A valine on a β-strand lay at the heart of the binding site, within a hydrophobic patch bordered by charged residues. The target was a DeoR/GlpR family DNA-binding transcription regulator from Rhizobiaceae, possibly a single domain of it. All structures here were computed, and every outcome reflects a prediction about the interface rather than a measured affinity.

Target sequence: TATLDCWIFITHGSTALAVAKALNDGPAVSVMTNMPAIAEVLQSGLKHRVTLTGGEYDYANGALMGEQVLEAISECIFDTAIIAAYGVDPVHGLVESSKYLQRFKRLLFERSRRRIFVADHSKFGASGAYVSASLSDIGTIVTDEPPPARFADGFKDAGVRVVYPQKNDTNNMEENTNGQ

Starting minibinder, 76 residues: MTRSERLDRLVERFNRRHPRYAASVERLDDDEVHALFLVPRADGRSLFLTLVLPGFDPDAIADRLEAEVDRAEAAR

Co-folded model of the target and the binder:
Amino acid sequence: TATLDCWIFITHGSTALAVAKALNDGPAVSVMTNMPAIAEVLQSGLKHRVTLTGGEYDYANGALMGEQVLEAISECIFDTAIIAAYGVDPVHGLVESSKYLQRFKRLLFERSRRRIFVADHSKFGASGAYVSASLSDIGTIVTDEPPPARFADGFKDAGVRVVYPQKNDTNNMEENTNGQ
Amino acid sequence: MTRSERLDRLVERFNRRHPRYAASVERLDDDEVHALFLVPRADGRSLFLTLVLPGFDPDAIADRLEAEVDRAEAAR
């Protein structure tokens, strides 16, 4: 059986870690990551092939960083990259706090066939000096609630699909408006 | 029945059983990848749980939803 035919990169970040935790509920996949905590979570599932990029441990991010990470990514083509966003700017797109993180995200963009950006609400409007992806390059971003309204025009114009839960889907139980 | 329809039915079954939370599923593309959320029916923030990849195990997804309700209840 072809249980290891899907090659995924998962970046560091709390949102990406949450995605990784849930992969244990699905089929076996191959994962490369720069976050040791993701590897630990996936290893407990006993079915995934997990590769750590190598690199220098960065305490602030809980992640491996540096040129070894970029080198590991540059030697691969991933089917999917799950990319935790640092910040989303309504005009400029995805933003990063450092030039290194800009290079890291751009390289993942180049080396993946599909990119899924994950960000909670706090990332919309977070400041960052370095653009890692323009609005038109985002494609799809998954979040926990609708972004602030100021993002709507830019996202629409650039073709960004924003995925968040719909409130109407949460009311599957019948409600009697006259009885309340 | 499509894979998206199977997931919708699982979510609908979960939603009939839980008064304070609902599962929400959103398709990311035509290729069967979905985002799964746990949504408070009242005030509160929704939780992005996972991406549901092709080949998902319905029992595992159902178990994940129940576990997340338990975590959310414990945090209240």

Each mutant was made from the best design so far, the incumbent, and compared with it. Mutations always refer to the binder.

Mutant 1 was R27M+F37Y+F48L+L51S. The backbone of R27 had hydrogen-bonded to target R161, while F37 lay against target V142, Y164 and P165, F48 against T15, V19, V118 and V142, and L51 against V19, I82 and I116. Predicted binding was reduced. No reliable complex emerged; placing a small polar serine among aliphatic side chains was one plausible cause.

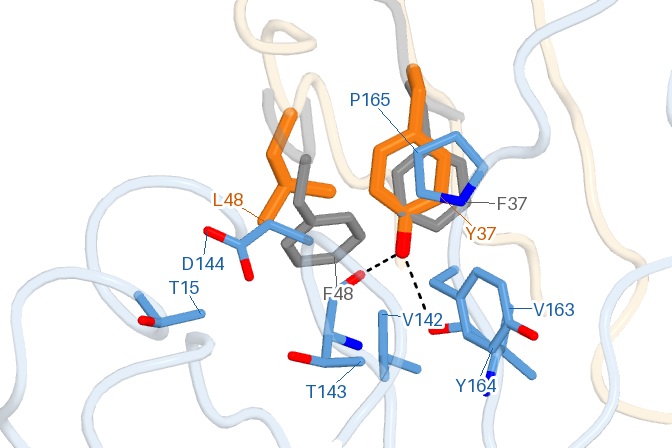
F37Y and F48L near target T15, V142, Y164 and P165, with old side chains gray, new ones orange and target residues blue. In every panel, a dashed line is a polar contact in that particular model; some don't hold up in repeat predictions, and the text doesn't count them.

In mutant 2, R45Y+A60E replaced a loop arginine that had hydrogen-bonded to target H121 and paired with E145, and a helix alanine touching target D25. It ranked worse. Its placement was uncertain, but tyrosine could not keep the salt bridge, and glutamate may have been repelled by D25.

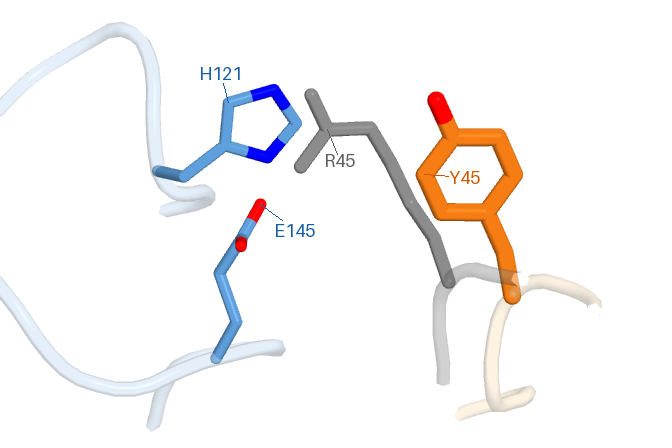
R45Y beside target H121 and E145.

Mutant 3, V33A+L51Y, altered a valine that grazed target R114 and I116 and the leucine seated on target V19, I82 and I116. The pair was predicted to be damaging. No dependable binding mode was found, perhaps because tyrosine was too large and polar for the leucine's site.

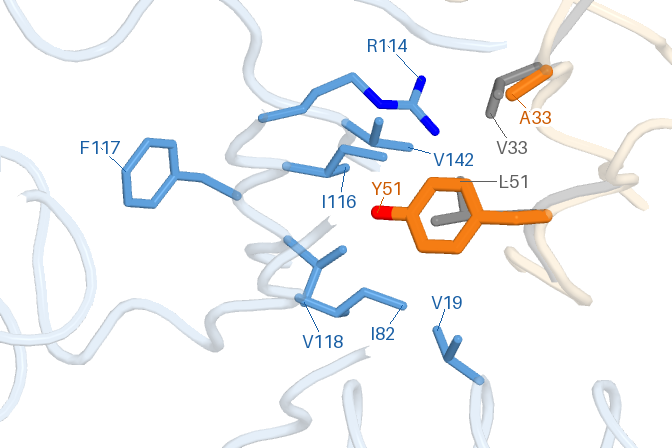
L51Y and V33A among target V19, I82, R114 and I116.

V39T+R41Y made up mutant 4. V39 had contacted target P165 and T170, and R41 had bonded to the T170 backbone and touched M173. This was expected to be a weaker binder. The complex was poorly defined, so a loosened hold on the target's C-terminal segment was only a conjecture.

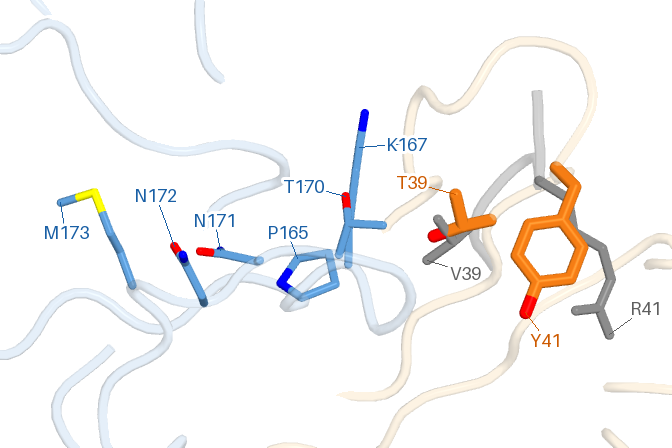
R41Y and V39T near target P165, T170 and M173.

Mutant 5 carried A23G+F56L. A23 had only brushed target D169, and loop residue F56 had no consistent partner. Predicted binding was greatly improved, and this became the incumbent. L56 rested on target G26, while the unchanged binder R64 gained a hydrogen bond to the target K21 backbone and a salt bridge with D25. The smaller loop residue may have let the binder's second helix settle closer, although neither mutation was tested alone.

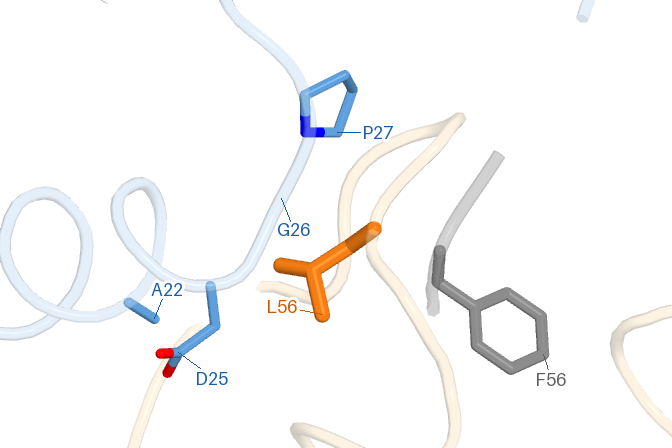
F56L beside target A22, D25, G26 and P27.

Mutant 6, R45Q+A60L, changed the arginine engaging target H121 and E145 and the alanine on target D25. Predicted affinity decreased. Q45 still touched H121 but made neither polar interaction; L60 stayed on D25, while binder R64 lost its bonds to K21 and D25. Weaker charge pairing at both acidic sites was the likely cost.

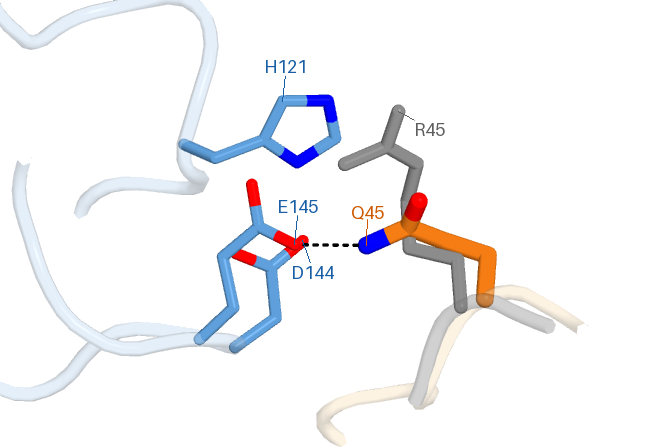
R45Q with target H121, D144 and E145.

In mutant 7, R16Y+L53S, the arginine had made no lasting contact and the leucine had lain against target L23. It ranked far worse. The binder could not be placed reliably, and loss of the hydrophobic leucine pairing seemed the likelier cause.

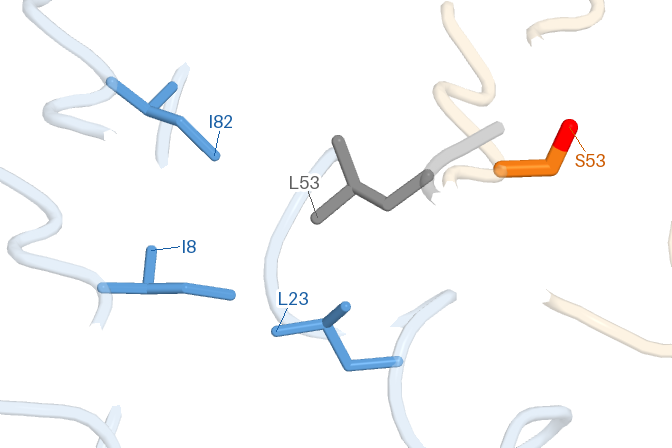
L53S overlaid on the earlier design's pose, near target I8, L23 and I82.

Mutant 8 combined V33T+F48L+L56Y+A60R. V33 had touched target I116, F48 the patch around V19 and V118, L56 the loop at G26, and A60 the acidic D25. The set was predicted to be advantageous and was carried forward. T33 hydrogen-bonded to target R114, R60 lay against D25, and Y56 only skimmed D25 to P27. L48 had no stable contact, but binder L49 reached target T15, and binder T50 met V19 and bonded to the A18 backbone. New polar contacts and a resettled third strand may together have outweighed the lost phenylalanine.

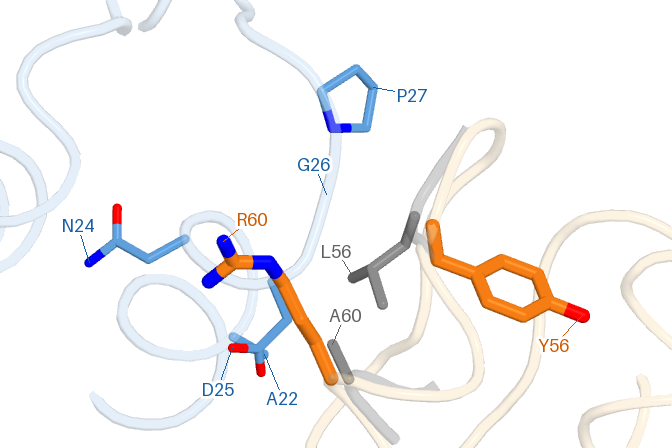
L56Y and A60R near target N24, D25, G26 and P27.

Mutant 9 was S24R+T33S+R41D+R45P. S24 had contacted target P165, T33 had bonded to R114, R41 had grazed D169 to N171, and R45 had engaged H121, D144 and E145. Predicted affinity decreased sharply. No credible pose resulted; proline necessarily removed the E145 salt bridge and may have distorted the loop, though the other mutations could have contributed.

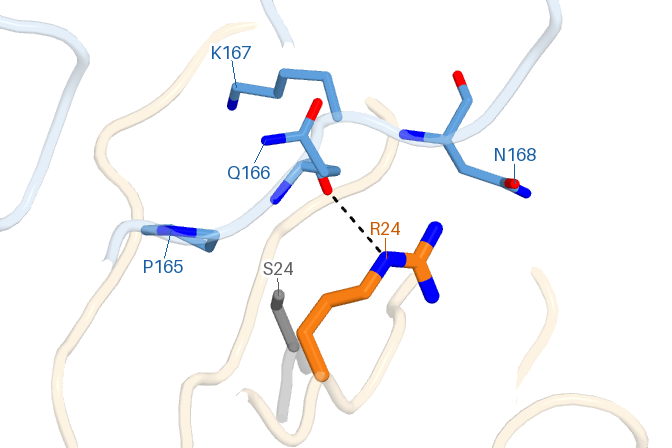
S24R beside target P165, Q166, K167 and N168.

D30W+L53Q, mutant 10, replaced an aspartate paired with target R114 and the leucine on target L23. A much weaker binder was expected. Its position was unresolved. As in mutant 7, a polar residue at position 53 was suspect, but so was the lost salt bridge.

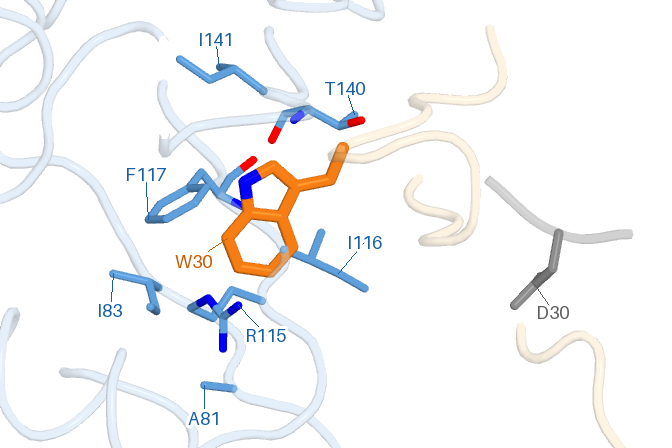
D30W overlaid on the earlier design's pose, near target R115, I116, F117 and T140.

Mutant 11 introduced E26T+S46A. E26 had touched target V163 and Q166, and S46 had rested on target D144, sharing a backbone-to-backbone hydrogen bond. It ranked better and became the incumbent. T26 kept the V163 contact, A46 kept both D144 interactions, and binder L49 now also reached D144. Threonine's preference for strands, or one less negative charge near an acidic stretch of the target, might have helped; the contacts alone explained little.

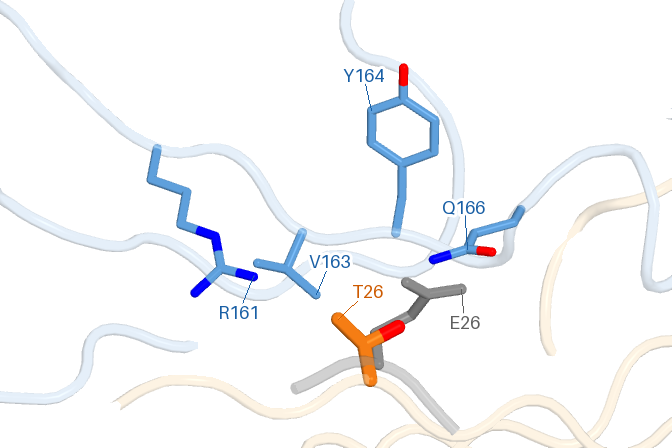
E26T with target R161, V163, Y164 and Q166.

In mutant 12, A35L+R60Q, the alanine had sat on target V142, and the arginine by now formed a salt bridge with target D25 and a hydrogen bond to the N24 backbone. The mutations were predicted to be severely damaging. Without a trustworthy structure, crowding at V142 and loss of the charge pair were both plausible explanations.

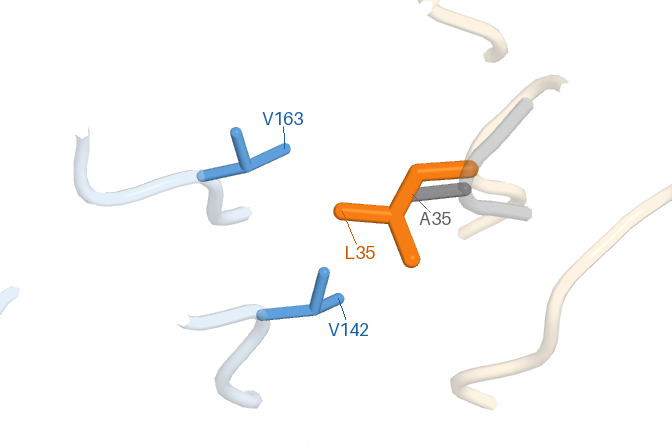
A35L overlaid on the earlier design's pose, beside target V142 and V163.

Mutant 13 was R27I+R64E. R27 had bonded through its backbone to target R161, while R64 had contacted target K21 and A22 and paired with D25. Predicted binding was greatly reduced. I27 preserved the backbone bond, whereas E64 lost the K21 bond and brought a negative charge next to D25, making repulsion the probable cause.

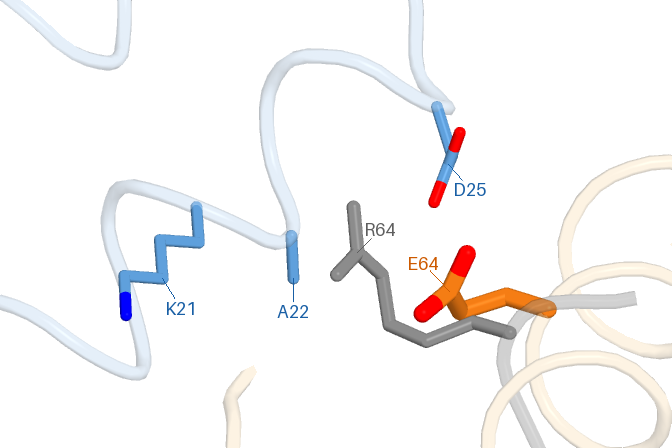
R64E facing target K21, A22 and D25.

Mutant 14, L28Y+L49I, changed two central leucines. L28 had covered target I116, V142 and V163 and made a backbone bond to R161; L49 had covered target V118 and V142 to D144. This design ranked far worse. Y28 touched I116, T140 and V142 but lost V163 and R161, I49 retained only D144, and binder R45 and A46 let go of D144. The patch apparently required a particular shape as well as hydrophobicity.

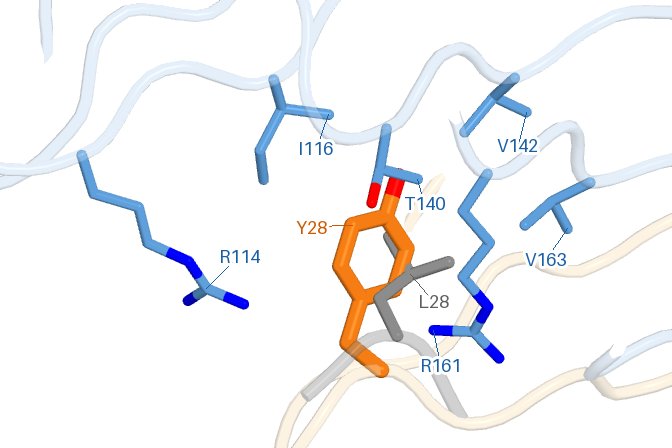
L28Y among target I116, T140, V142, R161 and V163.

R27E+D29N formed mutant 15, altering the residue backbone-bonded to target R161 and an aspartate paired with target R114. Predicted affinity decreased. E27 kept its bond, but neutral N29 scarcely reached R114, suggesting that the charge mattered. Binder R45 also lost contact with target D144, and A46 its hydrogen bond there, for no evident reason.

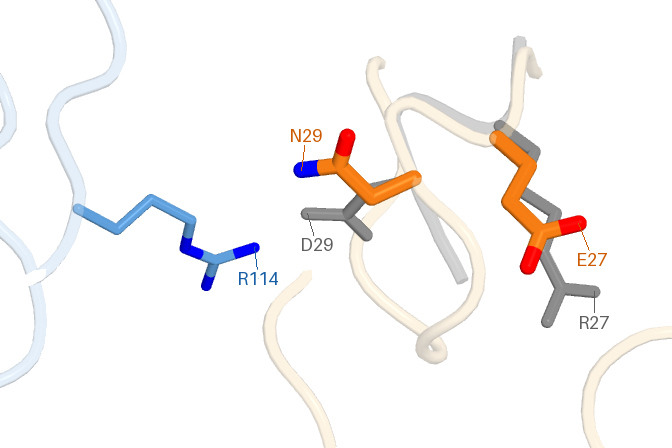
D29N and R27E with target R114.

Mutant 16 carried F37L+R41I+A46P+R60A. F37 had spanned target V142 and V163 to P165, R41 had brushed D169 to N171, A46 had bonded to the D144 backbone, and R60 had held N24 and D25. It was expected to be a far weaker binder. No convincing complex was obtained. Proline's lack of an amide hydrogen, the missing aromatic ring and the lost salt bridge could each have contributed.

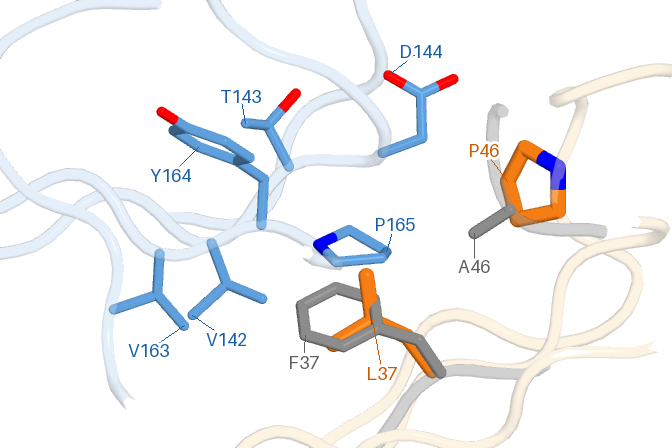
F37L and A46P near target V142, D144, V163, Y164 and P165.

The best design overall was mutant 11, which ranked far better than the start and had a confidently predicted interface. Relative to the start, it carried A23G+E26T+V33T+S46A+F48L+F56Y+A60R.

Final sequence: MTRSERLDRLVERFNRRHPRYAGSVTRLDDDETHALFLVPRADGRALLLTLVLPGYDPDRIADRLEAEVDRAEAAR

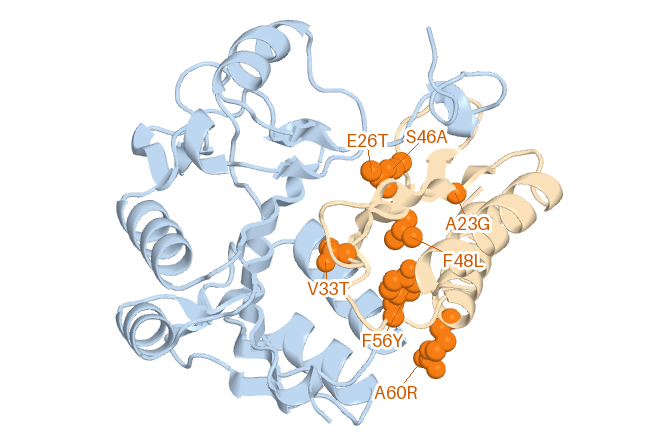
The final complex, with the target pale blue, the binder pale orange and side chains that differ from the start as orange spheres.

Because mutations always came in groups, preferences at single positions remained inferences. The predictions favored a closely fitted hydrophobic center: binder L28, a small A35, an aromatic F37 and L49 around target V142, with L51 on target V19, I82 and I116, and L53 on target L23. Phenylalanine at position 48 was dispensable in at least one combination. At the rim they favored complementary polar groups: binder R60 and R64 at target D25, R45 at target H121 and E145, and loop aspartates with T33 at target R114. Backbone hydrogen bonds tied binder positions 27 and 28 to target R161, and position 46 to target D144. The changes to avoid, judging by the lower-ranked designs, were polar residues at binder positions 51 and 53, larger or differently branched side chains in the center, proline at 45 or 46, and removal or reversal of the charges paired at the rim.